User: How can a small helical binder cover a patch of exposed hydrophobic side chains while accommodating the charges beside it? That is the problem posed by this site on a DUF3168 domain-containing protein from Acinetobacter.

The target sequence: MAISPIYKTLQQDPILLTLLGDRIFPNKAPLGTNTPYLVWQGLGSDPANNLDCSSKSENSSVQFVVWHKDIRKAEEIRLAASKVLEAAGFYYLGEHPDNEDEEAKLHGRGWDMNWWSQR

The starting binder, of 66 residues: SEEAREERTVRDAIRTMRALVEDDPDLGRRLRRAIYEHMKRKYPDNPRLIRRLREELEREAEREAA

The predicted pose of the binder on its target:
């Protein structure tokens, strides 16, 4: 089965591999997943900005959220993950407001990134 | 320079580890091992850097034990 470039990229970093393991999920984590875990979601692709290379490049936006019981640790993982993804060619767009799950006592730290790909 | 880039990569990893292991000594042990093994494989031609990394990780372990 094809492995997303996000999953592969994050697992190459020793800190992220140790913290997240295989808990990097598209869209939603399974119920009962241990923290920390990371969820990513594609927000769409836009070829309209490909004036120089026309239909050969594609801009993809992706949302990420790290969930943890400790907000400071969630933030450190967000920073580490964004740096790892930037080294792989993602561009940092901005941070989301804080997310909370009061019943599960979890903190979510989210951010968006962009990625240009060739087709 | 390449050596300066390698030194910064190691330093950044230690800083991130230190921020993450607060009040979690089991995680500290796991991260120190993971970082050391990874950097040893990544920089086989820089034994001075790896020796300094080991010394710094030992200091972190002593700091956590205090």
């Amino acid at each position: 089965m094809a492995i997303s470039p996000i999953y592969k990229t994050l697992q190459q970093d020793p800190i992220l591999l140790t913290l997240l393991g295989d808990r990097i999920f598209p869209n939603k984590a399974p119920l009962g997943t241990n923290t920390p875990y990371l969820v990513w979601q594609g927000l769409g692709s836009d070829p309209a900005n490909n004036l120089d290379c026309s239909s050969k490049s594609e801009n993809s936006s992706v949302q990420f959220v790290v969930w943890h019981k400790d907000i400071r640790k969630a933030e450190e993982i967000r920073l580490a993950a964004s740096k790892v993804l930037e080294a792989a060619g993602f561009y940092y767009l901005g941070e989301h407001p804080d997310n909370e799950d009061e019943e599960a006592k979890l903190h979510g730290r989210g951010w968006d990134m962009n990625w240009w790909s060739q087709r | 320079s390449e050596e300066a880039r390698e030194e910064r990569t190691v330093r950044d990893a230690i800083r991130t580890m230190r921020a993450l292991v607060e009040d979690d000594p089991d995680l500290g042990r796991r991260l120190r091992r993971a970082i050391y093994e990874h950097m040893k494989r990544k920089y086989p031609d820089n034994p001075r850097l790896i020796r300094r990394l080991r010394e710094e990780l030992e200091r972190e372990a002593e700091r956590e034990a205090a």

Reply: The target's Pro14, Ile15, Leu19 and Ile77 offer nonpolar surface, alongside Thr18 and the charged Lys73 and Glu76. The binder meets them with two helices and the connecting loop. All structures and binding outcomes here are computed, not measured.

User: The first round puts methionine in place of Thr16, on the binder's first helix, which rests against target Ile15. How does binding respond?

Reply: Predicted binding is impaired. Met16 still touches Ile15, but contacts shift elsewhere, and binder Glu22 loses its backbone hydrogen bond to target Lys73. The longer side chain may alter how the binder sits.

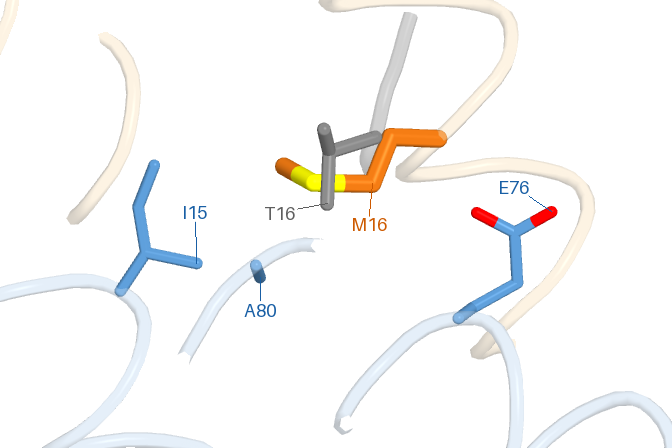
Methionine in place of Thr16 near target Ile15, Glu76 and Ala80, with the old side chain gray, the new one orange and target residues blue. Throughout, dashed lines are the polar contacts of just the one model drawn; the text follows the consensus of the predictions, so the two can differ.

User: Next come glutamine in place of Glu3, which has no steady target contact, and aspartate in place of Glu22, the loop residue bonded to Lys73. Is complex formation favoured?

Reply: It is predicted to be favoured, making this the best design so far. Gln3 stays off the target, while Asp22 lies against Lys73 and forms a salt bridge. The shorter acid plausibly positions its charge better, though neither substitution is tested alone.

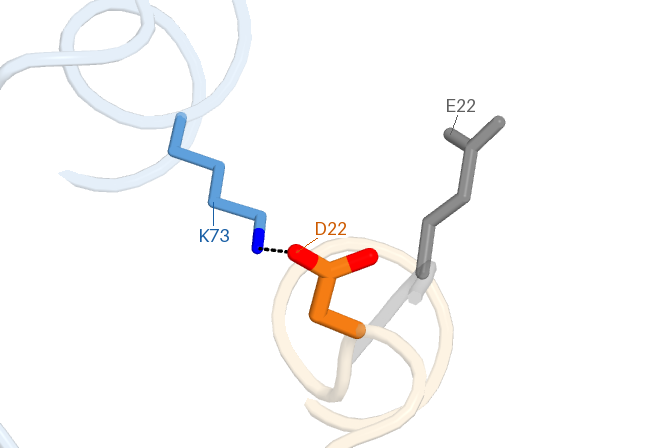
Aspartate in place of Glu22, with target Lys73.

User: Take leucine in place of Thr16, beside target Ile15, and glutamine in place of Ala66, the binder's free end. Should this bind worse than the best design so far?

Reply: Yes, it is expected to bind far worse. Gln66 makes no steady contact. Leu16 reaches target Ile15 and Ala80, but binder Leu20 loses target Glu76, suggesting that added bulk displaces the helix.

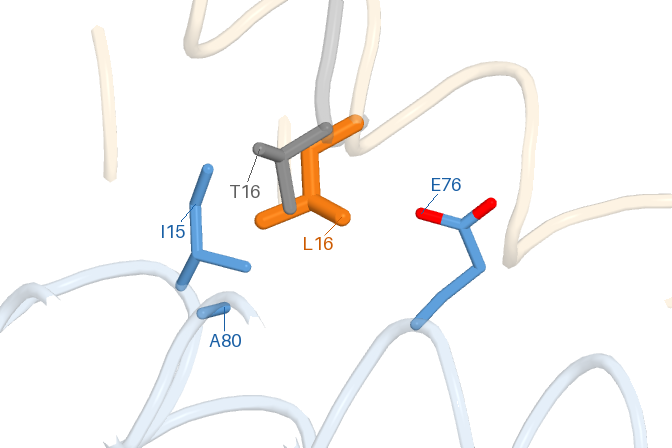
Leucine in place of Thr16, with target Ile15, Glu76 and Ala80.

User: What about methionine in place of both Ala13, which grazes target Ile15, and His38, on the second helix against target Pro14?

Reply: Modelled binding is greatly impaired. Both methionines touch Pro14, and Met38 also reaches target Gln12 and Asp13. Binder Asp22 now lies near target Asp70, a like charge. The fit may be distorted, but either substitution could be responsible.

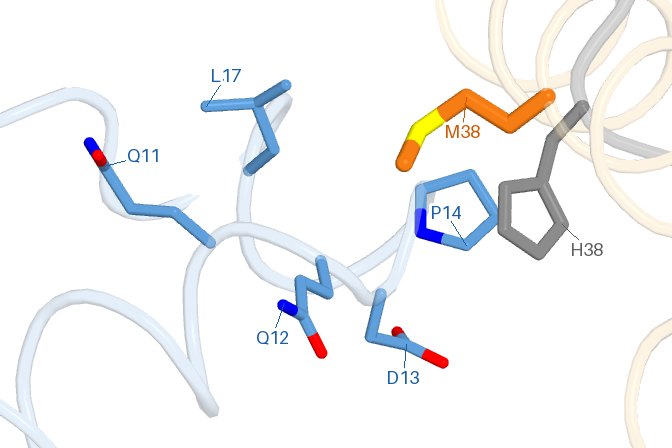
Methionine in place of His38, with target Gln12, Asp13 and Pro14.

User: On the second helix, Arg30 touches target Thr18, and Leu31 touches Ile15 and Thr18. Do leucine in place of Arg30 and isoleucine in place of Leu31 favour the complex?

Reply: The prediction strongly disfavours it. No reliable bound arrangement emerges, so new contacts cannot be read. Isoleucine branches close to the backbone and may fit poorly, or losing arginine may matter more.

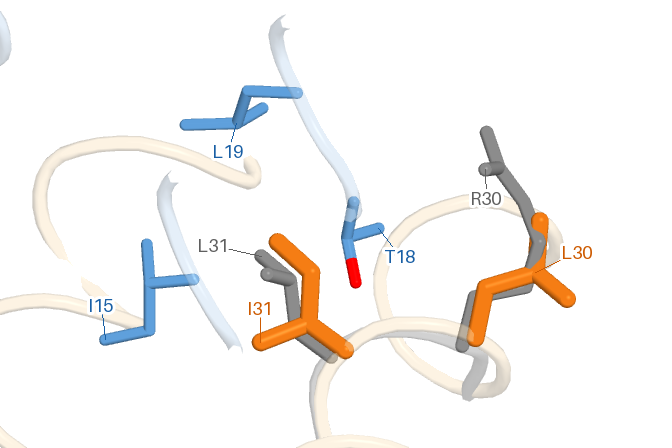
Leucine in place of Arg30 and isoleucine in place of Leu31, with target Ile15, Thr18 and Leu19.

User: Would phenylalanine in place of Asp22, the partner of Lys73, with histidine in place of Arg30, beside Thr18, weaken binding?

Reply: Yes, severely, according to the prediction, which cannot place the binder with confidence. Phenylalanine cannot form the salt bridge, a plausible cost, although histidine may contribute.

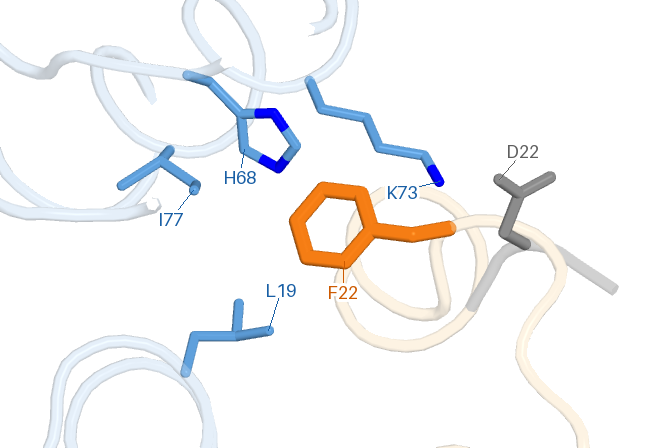
Phenylalanine in place of Asp22, overlaid on the earlier design's pose, with target Leu19, His68, Lys73 and Ile77.

User: Ala13 skims target Ile15, and Ala34 sits against target Pro14. Characterise leucine in place of Ala13 together with proline in place of Ala34.

Reply: Computed binding is much poorer, and the binder's position is uncertain. Proline lacks the backbone hydrogen that a helix needs and probably disrupts the second helix. Leucine could add crowding.

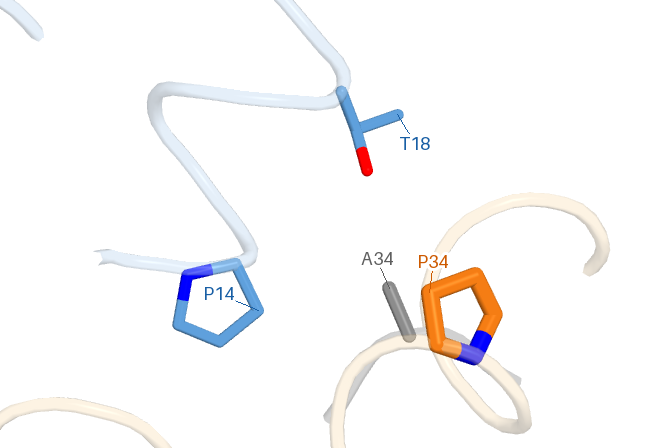
Proline in place of Ala34, with target Pro14 and Thr18.

User: Glu6, early in the first helix, has no steady target contact. Is association favoured by arginine in place of Glu6?

Reply: It is disfavoured in the model. Arg6 makes no steady contact either, while binder Asp22 approaches target Asp70. The charge reversal may act indirectly, but the contacts do not settle why.

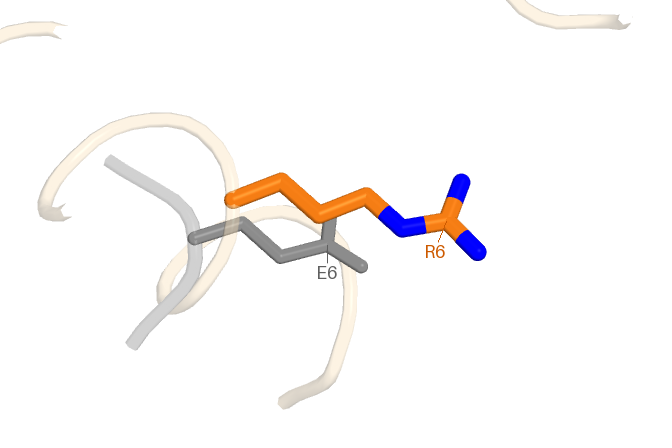
Arginine in place of Glu6, with no target residue close enough to draw.

User: Should leucine in place of Thr16, the neighbour of target Ile15, bind worse when made alone?

Reply: Yes, far worse by prediction, with no dependable pose. Leucine therefore does harm without Gln66. Together with the methionine result, this suggests little room for a larger side chain.

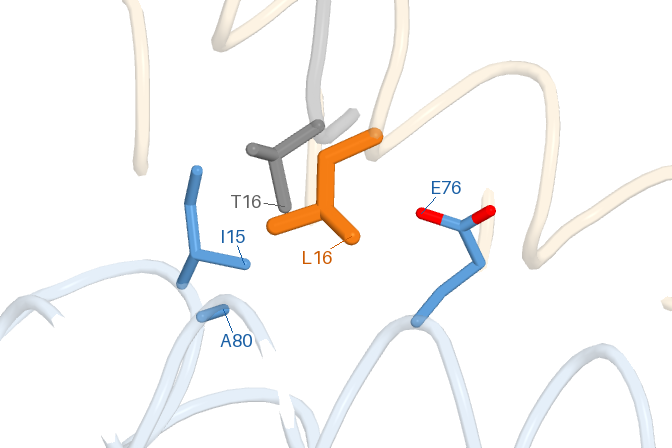
Leucine in place of Thr16, with target Ile15, Glu76 and Ala80.

User: How does binding fare with tyrosine in place of Ile35, on the second helix against target Ile15, plus glutamine in place of the free Ala66?

Reply: Predicted binding improves, and both substitutions enter the best design so far. Tyr35 keeps the Ile15 contact and binder Met17 joins it, while Thr16 leaves Ile15 and Ala34 leaves Pro14. Asp22 also nears target Asp70. The broad ring may cover Ile15 better; Gln66 makes no steady contact, but its share is not isolated.

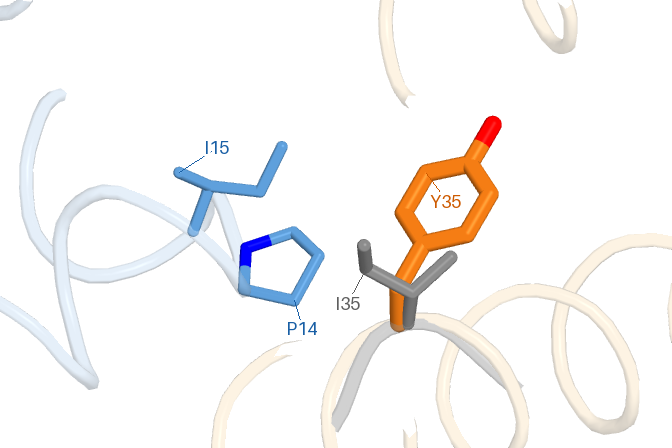
Tyrosine in place of Ile35, with target Pro14 and Ile15.

User: Val21, at the end of the first helix, has no steady target contact. Does serine in place of Val21 favour the complex?

Reply: It does in the prediction, giving a new best design so far. Ser21 stays off the target, but binder Asp23 gains a salt bridge to Lys73, and Asp22 is no longer near Asp70. The small polar residue may let the loop settle differently.

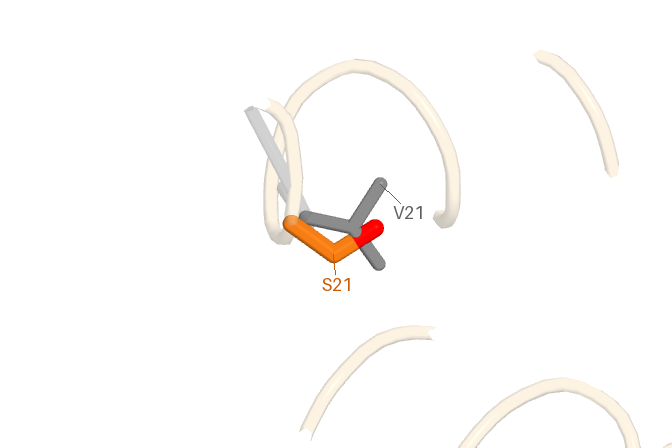
Serine in place of Val21, with no target residue near enough to show.

User: Consider glycine in place of Ala19, which rests on target Glu76, and glutamate in place of Asp22, paired with Lys73. Should that bind worse?

Reply: Yes, weaker binding is expected. Gly19 only brushes Lys73 and Glu76, Glu22 has no steady contact, and binder Arg15 approaches the like charge of target Lys83. The lost salt bridge and glycine's tendency to loosen helices could both count.

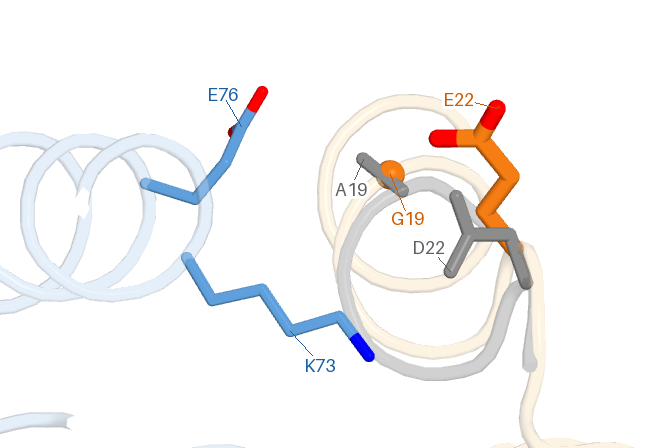
Glycine in place of Ala19 and glutamate in place of Asp22, with target Lys73 and Glu76.

User: Leu27, on the second helix, contacts target Leu19. What is the outcome of phenylalanine in place of Leu27?

Reply: Modelled binding is sharply impaired. Phe27 touches target Thr18 and Leu19, but binder Leu31 loses Leu19. The rigid ring apparently pushes its neighbour out of a close fit.

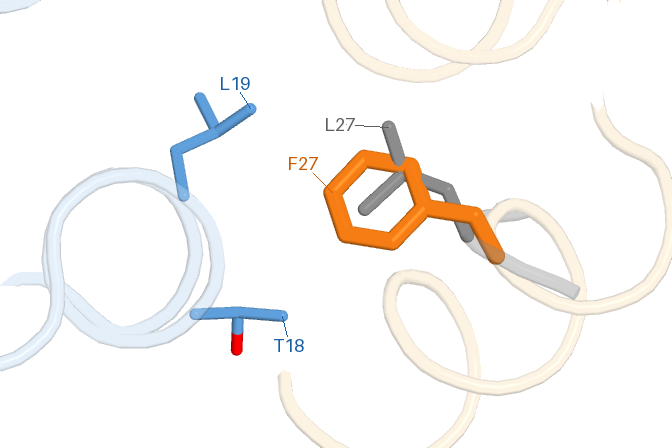
Phenylalanine in place of Leu27, with target Thr18 and Leu19.

User: Is complex formation favoured by arginine in place of Ala19, which lies against target Glu76?

Reply: It is predicted to be about the same, so alanine stays. Arg19 keeps the contact and adds a salt bridge to Glu76. The cost of shedding water and restraining a flexible side chain may cancel that attraction.

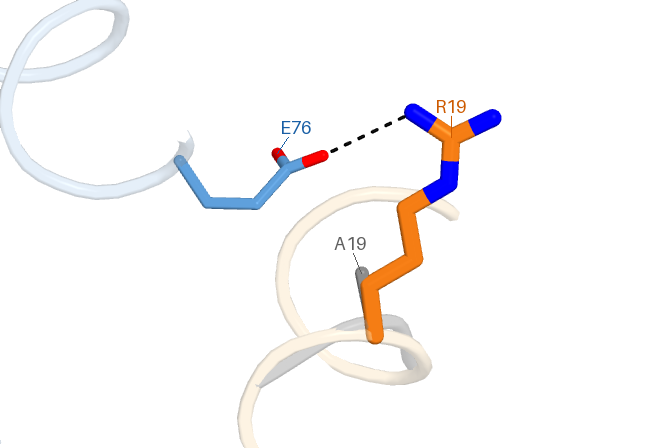
Arginine in place of Ala19, with target Glu76.

User: Would phenylalanine in place of Ala13, just within reach of target Ile15, bind worse than the best design so far?

Reply: Yes, much worse in the model. Phe13 settles against Ile15, and binder Met17 loses that contact. All three larger residues tried here accompany steep losses, suggesting crowding, though only phenylalanine is tested alone.

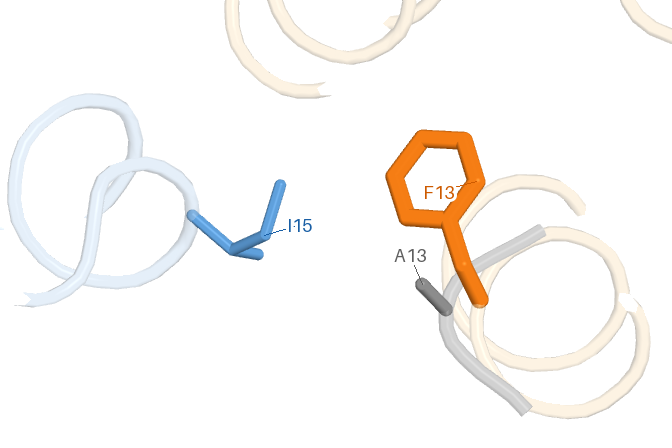
Phenylalanine in place of Ala13, with target Ile15.

User: Characterise proline in place of Asp22, bridged to Lys73, with valine in place of Arg30, now only grazing Thr18.

Reply: Predicted binding falls steeply, with no trustworthy pose. Proline removes the charge and constrains the loop, while valine suits helices less well than arginine. Their effects cannot be separated.

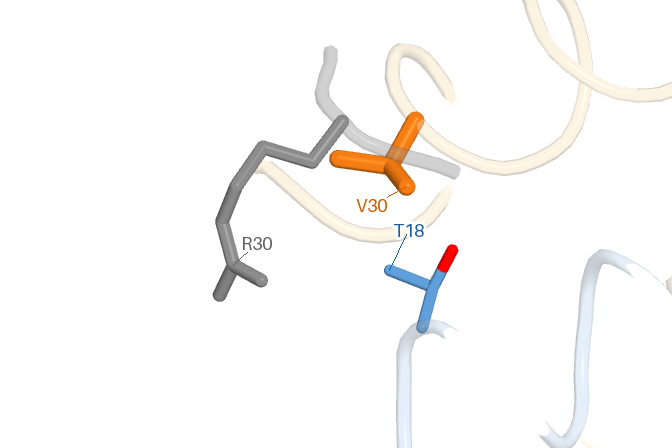
Proline in place of Asp22 and valine in place of Arg30 are combined here, with the valine shown by target Thr18 on the earlier design's pose.

User: Met17, on the first helix, touches target Ile15. Does alanine in place of Met17 favour association?

Reply: The prediction disfavours it. Ala17 has no steady target contact, so methionine's reach probably supplies useful hydrophobic packing.

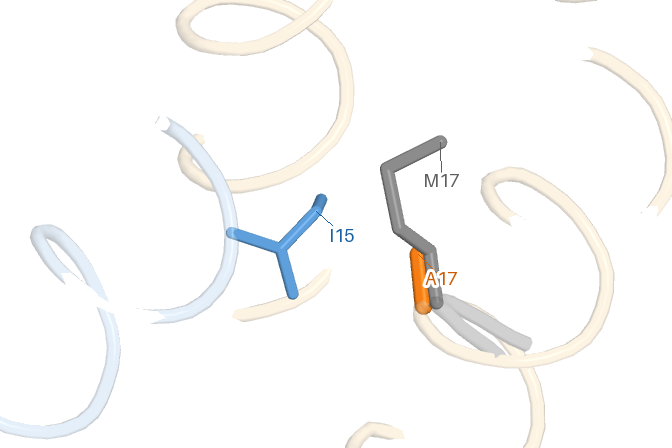
Alanine in place of Met17, with target Ile15.

User: Which design is best overall, and what does this target want?

Reply: The best carries Gln3, Ser21, Asp22, Tyr35 and Gln66. It is predicted to bind far better than the start, with a confidently modelled interface.

Its sequence: SEQAREERTVRDAIRTMRALSDDDPDLGRRLRRAYYEHMKRKYPDNPRLIRRLREELEREAEREAQ

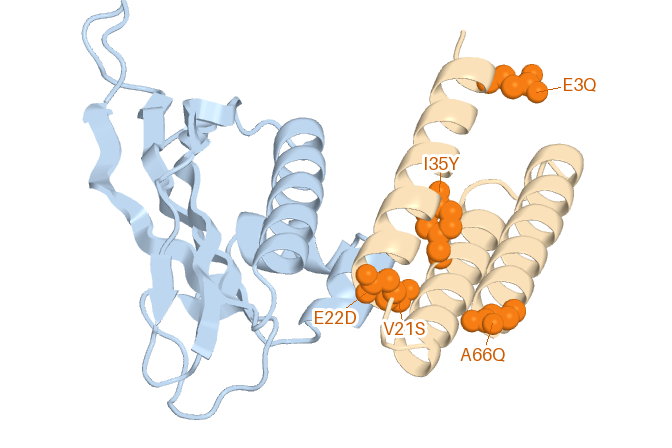
The whole final complex, with the target pale blue, the binder pale orange and side chains that differ from the start as orange spheres.

The predictions favour closely fitted nonpolar cover. Binder Met17, Leu31 and Tyr35 surround target Ile15, while binder Leu20, Leu27 and Leu31 cover target Leu19. Leu20 also reaches target Lys73, Glu76 and Ile77, and binder His38 rests on target Pro14. In the loop, they favour the short acids Asp22 and Asp23 paired with Lys73, preceded by a small polar Ser21. Alanine suffices at binder position 19, where a salt bridge brings no clear gain.

They argue against extra bulk at binder positions 13, 16 and 27, trimming Met17, and reversing the charge of Glu6. Replacing Arg30 or Asp22, or putting proline in the second helix, also looks risky, although that evidence comes only from paired substitutions.